The starting design is a 125-residue nanobody directed at a DUF4242 domain-containing protein from Cyanobacteriota, whose sequence here may be just one domain.

Target sequence: MVHVVIEATYNPPLNDETMEALEKKITPCLKARNLIWIRSLISRDGRRSVCEYKAADTETVREVYRQIGINVKSAWVAEIVSPD

Starting design: QVQLVESGGGSVQAGGSLRLSCAASGSVSEIYAMGWFRQAPGKEREGVAALNVRSGSTYYANSVKGRFTVSLDNAKNTVYLQMNSLKPEDTALYYCAASTTVVFRLLRPKKYEYWGQGTQVTVSA

The two are predicted to dock like this:
């Protein structure tokens, strides 16, 4: 399993209702592919996200986003570097 | 179906500590998120601390950061809330909650399907 970072865009912007719909749509997709959602950063205007997953590869995460209809800007394997 | 049973509440003086426990049973393999919520008299229920059961990621309300720690014992299907440096403002009925759906905003009570009966925490000055 590798750490995958995926950047996505939203038009119209995310709000509470569309977030709730995504929660429902993504749950079976993550379960089916054994993806582990780690965290997400969402822009204050709701137009962009950067999300982190543990996954087999970037294509596995891209397949989920394609299936649920999220526009992907980039996806790449990352190494974590953080403060102590 | 998921059942949740809280324990560990009680009365303490300010500066004291308590450890809350929440044992989950039933369809525990379906759980994605577990968390602690609290409600003081006359106030809305608010998120305190929660975790993503799959990733182990934790989230805390700003008012409890550095004082409270949420943790999970997978073998016992039990989530804990270690509450240190307690203040009178922490006095509330504390609830354990669980969701079988991915929860993006872990501290939002609306996202949780299953709830315990609550355990009272009282912090005197």
């Amino acid at each position: 399993m590798v750490h995958v970072v995926i950047e996505a865009t939203y038009n119209p912007p995310l709000n509470d209702e569309t977030m709730e719909a995504l929660e429902k749509k993504i749950t079976p997709c993550l379960k089916a592919r054994n993806l582990i959602w780690i965290r997400s950063l969402i822009s204050r205007d709701g137009r962009r996200s950067v999300c982190e997953y543990k996954a087999a590869d970037t294509e596995t995460v891209r397949e989920v986003y394609r299936q649920i209809g999220i526009n992907v800007k980039s996806a790449w394997v990352a190494e974590i570097v953080s403060p102590d | 179906q998921v059942q949740l049973v809280e324990s560990g509440g009680g009365s303490v003086q300010a500066g004291g500590s308590l450890r809350l426990s929440c044992a989950a049973s039933g369809s525990v393999s379906e759980i994605y998120a577990m968390g602690w919520f609290r409600q003081a008299p006359g106030k809305e229920r608010e998120g305190v601390a929660a975790l993503n059961v799959r990733s182990g990621s934790t989230y805390y309300a700003n008012s409890v950061k550095g004082r409270f720690t949420v943790s999970l014992d997978n073998a016992k299907n039990t989530v804990y809330l270690q509450m240190n440096s307690l203040k009178p403002e922490d006095t509330a009925l504390y609830y354990c909650a669980a969701s079988t759906t991915v929860v993006f905003r872990l501290l939002r009570p609306k996202k949780y399907e299953y709830w315990g009966q609550g355990t009272q925490v009282t912090v005197s000055a």

Residues are numbered sequentially along each chain, not by an antibody scheme. The binder's CDR3 lies along a helical stretch of the target, setting V102 and F104 against nonpolar side chains, while R105, R108, K110 and K111 pair with the target's acidic D16, E20 and E23. CDR2 hydrogen-bonds to the strand backbone at target W37 and I38, and CDR1 meets target T27 and K31.

All structures and shifts in binding described here are computed, and none has been measured. Each round makes one change to the incumbent, the best design so far.

## Round 1: F104L

The F104L variant probably binds less strongly. The binder's F104 nestles among target M19, L22, E23, I26 and W37, and its backbone hydrogen-bonds to E23. With leucine, the binder cannot be placed reliably. Leucine is hydrophobic too, but may lack the breadth to fill this site, so F104 stays.

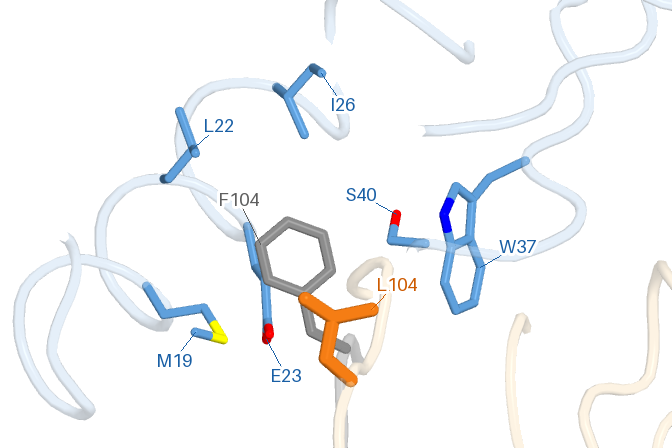
F104L beside target M19, L22, E23, I26 and W37, with the old side chain gray, the new one orange and target residues blue. Here and below, any dashes link polar atoms that lie close in one sampled model; the description keeps to bonds found in a majority of the models.

## Round 2: V103A

As far as predicted binding goes, V103A is detrimental. The binder's V103 only grazes target E23 and W37, yet trimming it to alanine leaves the docking uncertain. Such light contacts hardly explain the loss, and valine is kept.

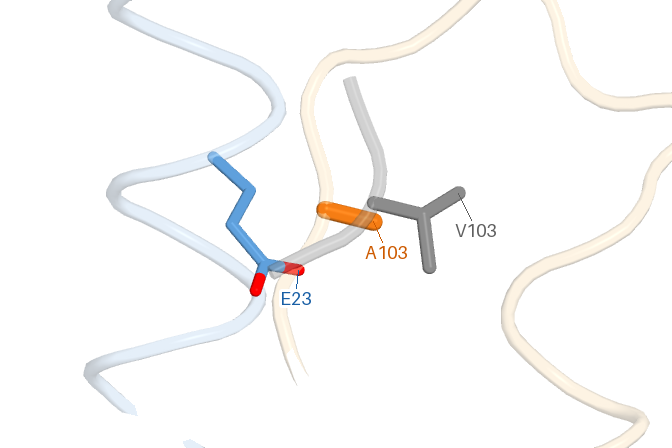
V103A beside target E23.

## Round 3: S55M

It would seem that S55M leaves predicted affinity lower. In CDR2, S55 rests against target I38. Methionine offers more nonpolar surface, but the variant finds no dependable fit, perhaps because a flexible chain settles poorly on this strand. The starting design remains the incumbent.

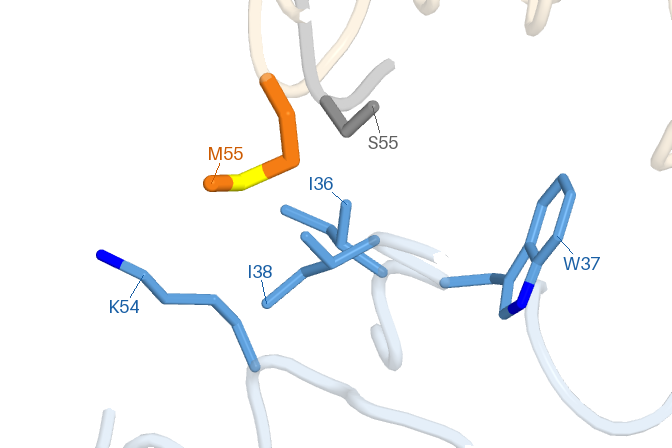
S55M near target I36, W37, I38 and K54.

## Round 4: Y32F

The Y32F variant is expected to bind more strongly. Tyrosine at this CDR1 position leans on target T27, whereas phenylalanine also reaches L30 and K31. Without its hydroxyl, the ring probably sits more comfortably against the leucine and the hydrocarbon stem of the lysine. This variant becomes the incumbent.

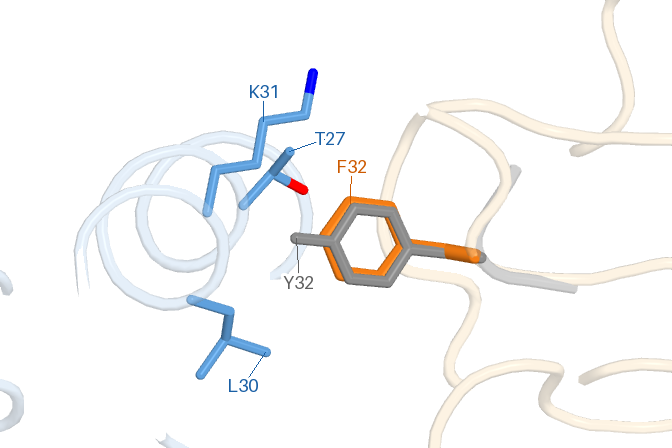
Y32F beside target T27, L30 and K31.

## Round 5: R54F

For modelled binding, R54F is severely detrimental. The binder's R54 merely brushes target L30 and I36. Those nonpolar neighbors might seem to invite a ring, but phenylalanine yields no trustworthy complex. The contacts leave this unexplained, and arginine stays.

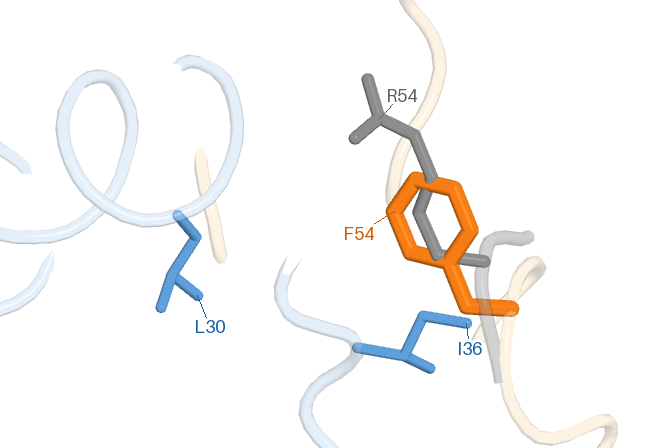
R54F near target L30 and I36.

## Round 6: S55Y

S55Y appears to leave predicted affinity much higher. Where serine meets only target I38, tyrosine spreads over I36, I38 and K54. A flat, rigid ring plausibly covers this strand surface in a way methionine cannot.

The surroundings adjust as well. The binder's N52 gains a hydrogen bond to the backbone of target I38, and its V102 shifts its packing from target I26 and T27 to E23 and L30. The incumbent now carries Y32F/S55Y.

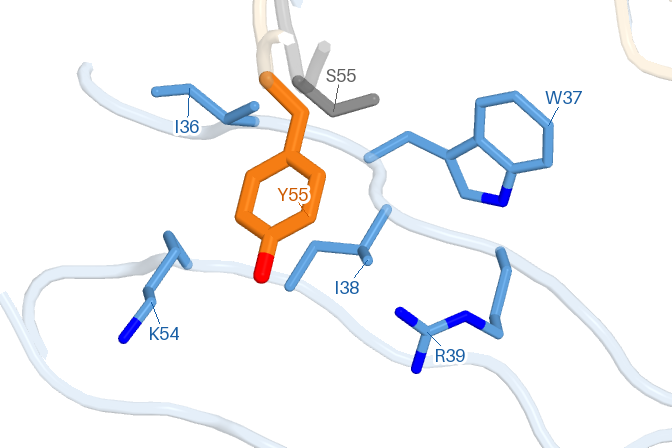
S55Y beside target I36, W37, I38, R39 and K54.

## Round 7: V103T

The V103T variant probably binds far less strongly. Threonine keeps the branched shape of the binder's valine but trades a methyl for a hydroxyl, and the binding mode becomes doubtful. Since valine has so little contact with target E23 and W37, its nonpolar bulk may matter within the loop itself. The change is dropped.

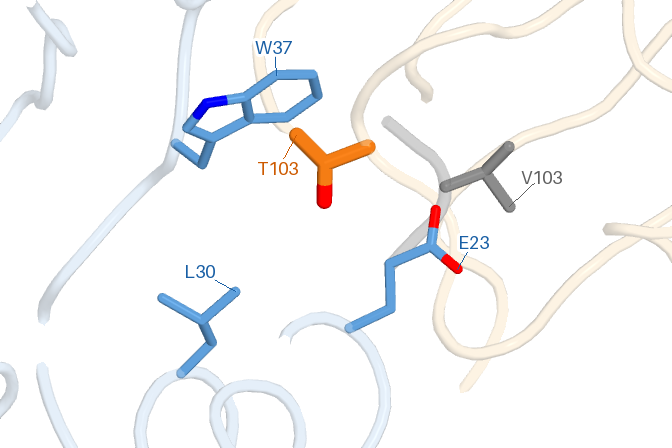
V103T laid onto the earlier design's pose, near target E23, L30 and W37.

## Round 8: F104Y

Where predicted binding is concerned, F104Y is highly detrimental. The incumbent's F104 sits against target M19, L22, E23 and W37, and adding a hydroxyl leaves no convincing arrangement of the two proteins. This largely nonpolar site may offer neither room nor a partner for a polar tip. Phenylalanine is retained.

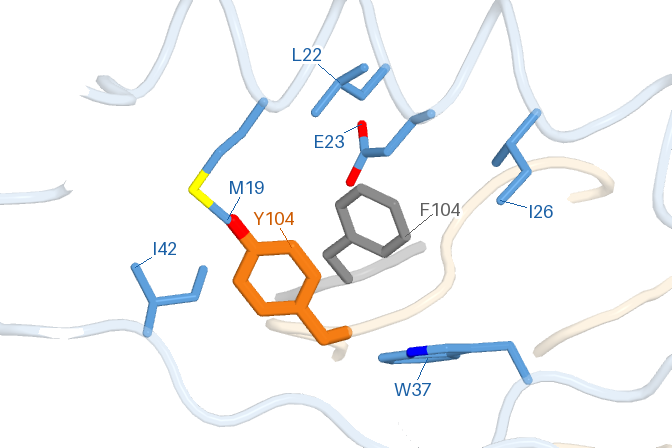
F104Y laid onto the earlier design's pose, among target M19, L22, E23, I26, W37 and I42.

## Round 9: Y59N

It would seem that Y59N leaves computed affinity much lower. The binder's Y59 skims target I38 and R39, while asparagine makes no lasting contact. The binder's F32 and V102 also both lose their hold on target L30, suggesting that this peripheral ring helps seat the whole nanobody. Y59 stays.

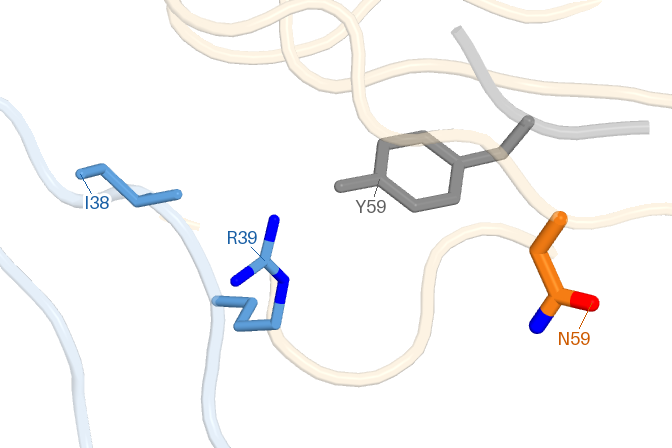
Y59N near target I38 and R39.

## Round 10: Y55D

The Y55D variant is predicted to bind far less strongly. The binder gives up the ring that covers target I36, I38 and K54, and its position becomes uncertain. Aspartate could in principle pair with the lysine, but a short, charged side chain is probably a poor neighbor for the isoleucines. Tyrosine remains.

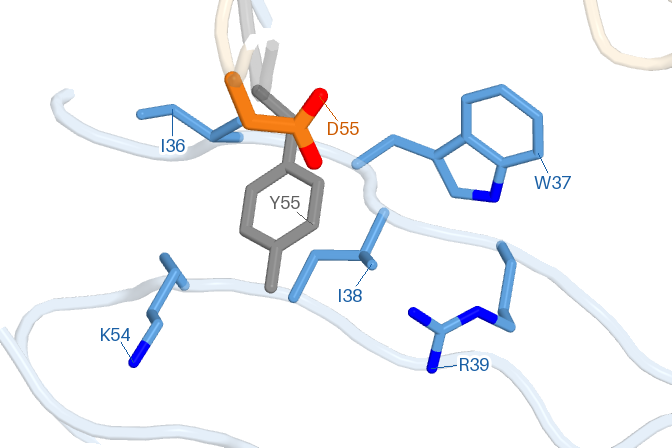
Y55D laid onto the earlier design's pose, near target I36, W37, I38, R39 and K54.

## Round 11: R105K

As far as modelled binding goes, R105K is strongly detrimental. The binder's R105 forms a salt bridge with target D16 and lies against M19. Lysine preserves the charge but gives no reliable fit, so arginine's reach and broad, hydrogen-bonding guanidinium group probably matter. The incumbent stands.

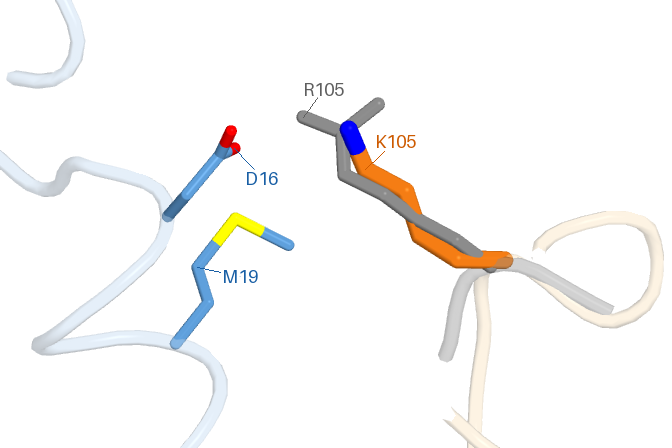
R105K laid onto the earlier design's pose, beside target D16 and M19.

## Round 12: V103P

V103P would seem to leave predicted affinity far lower. Valine's faint contact with target E23 and W37 gives way to an unresolved binding mode. Proline restricts the backbone and removes its amide hydrogen. Taken with alanine and threonine, this suggests that V103, which is kept, shapes the loop that presents the binder's V102 and F104.

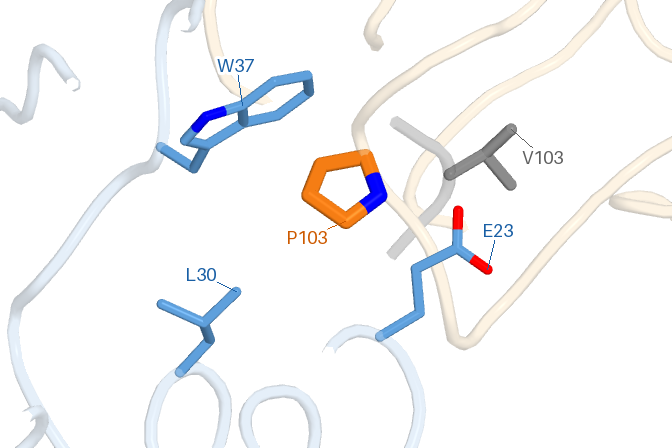
V103P laid onto the earlier design's pose, near target E23, L30 and W37.

## Round 13: F104G

The F104G variant probably binds much more weakly. Glycine removes the entire side chain that meets target M19, L22, E23 and W37, and the binder has no credible placement. It likely both empties the site and loosens CDR3. As against leucine and tyrosine, phenylalanine holds its place.

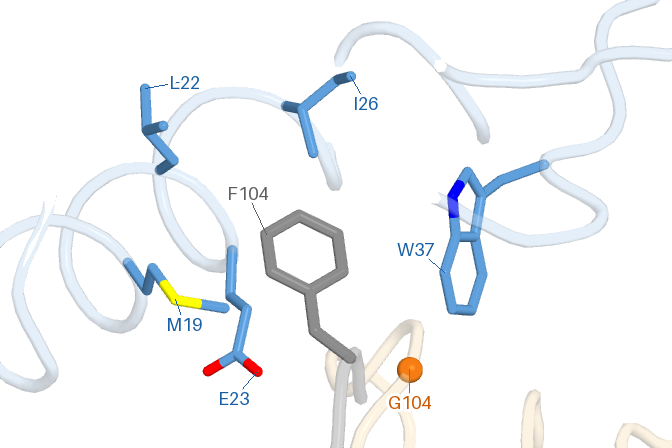
F104G laid onto the earlier design's pose, among target M19, L22, E23, I26 and W37.

## Round 14: K111R

For predicted binding to the target, K111R is beneficial. In the incumbent, K111 makes a salt bridge with target E23. Arginine keeps that bridge and also lies against E20 and E23, so its broader, flat end probably adds close contact along this acidic helix face. The incumbent becomes Y32F/S55Y/K111R.

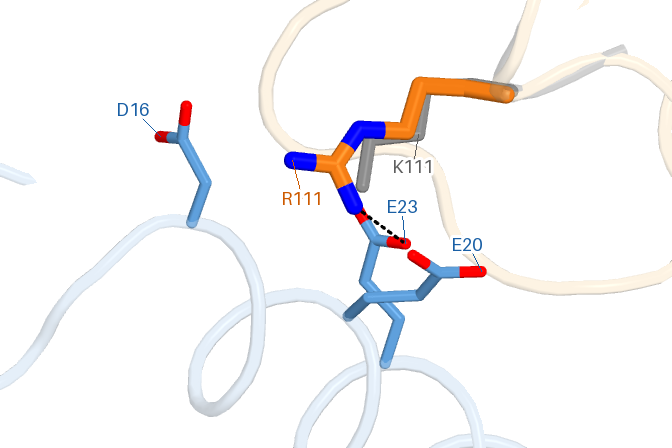
K111R near target D16, E20 and E23.

## Round 15: T101S

It would seem that T101S leaves predicted affinity about where it was. The binder's threonine rests on target E23, while serine rests on T27, a helical turn away. One small contact apparently substitutes for the other, and the incumbent keeps threonine.

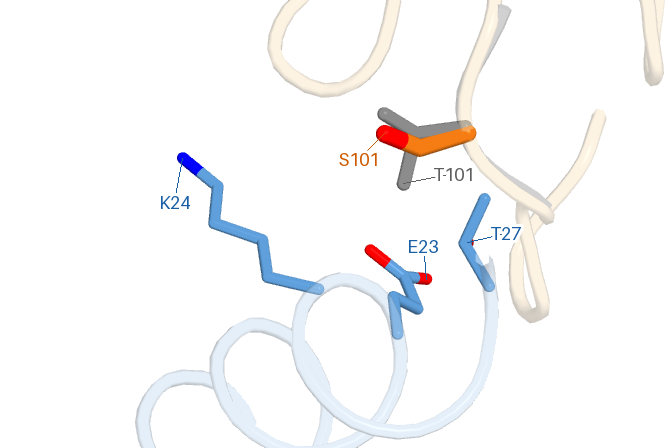
T101S near target E23, K24 and T27.

## Round 16: E30D

The E30D variant probably binds about as strongly. The binder's E30 forms a salt bridge with target K31, which the shorter aspartate hardly reaches. That pairing seems to contribute little, as is common for salt bridges exposed to water. With no clear gain, the change is not carried forward.

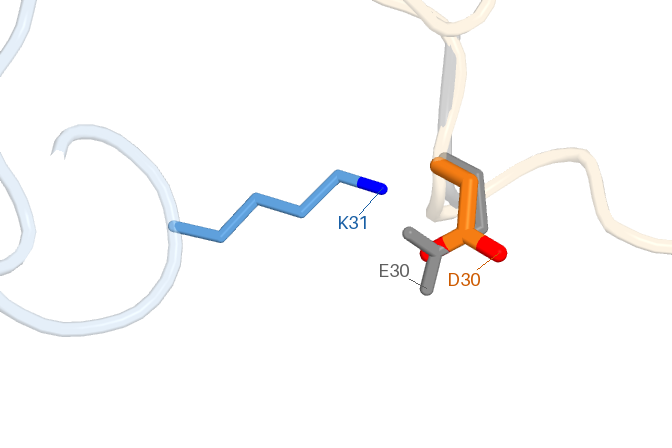
E30D beside target K31.

## The final design

The best design overall is Y32F/S55Y/K111R. It is predicted to bind far more strongly than the starting design, and its interface is modelled with confidence.

Final sequence: QVQLVESGGGSVQAGGSLRLSCAASGSVSEIFAMGWFRQAPGKEREGVAALNVRYGSTYYANSVKGRFTVSLDNAKNTVYLQMNSLKPEDTALYYCAASTTVVFRLLRPKRYEYWGQGTQVTVSA

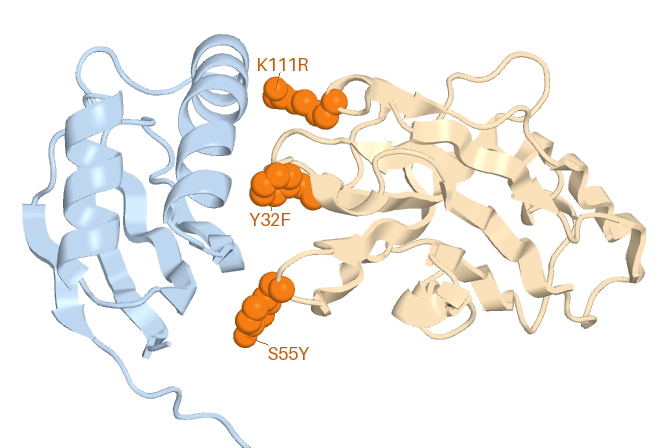
The whole final complex, with the target pale blue, the binder pale orange and the side chains that differ from the start as orange spheres.

## What the target wants

The predictions favor well-fitted aromatic rings at three binder positions. Phenylalanine at 104 occupies the site formed by target M19, L22, E23 and W37, and phenylalanine at 32 covers T27, L30 and K31. Tyrosine at 55, the source of the largest gain, spans target I36, I38 and K54. Alongside these, the binder's V102 adds nonpolar contact and its N52 hydrogen-bonds to the strand backbone.

On the acidic helix face, the predictions favor arginine over lysine, at binder position 105 for target D16 and at 111 for E20 and E23. The binder's R108 also pairs with D16, but is untested. Positions 30 and 101 tolerate the conservative changes tried.

The predictions argue against shrinking F104 or giving it a hydroxyl, and against methionine or aspartate at 55. They also warn against treating light contact as freedom to substitute: the binder's R54, Y59 and V103 scarcely meet the target, yet every replacement tried there lowers predicted binding.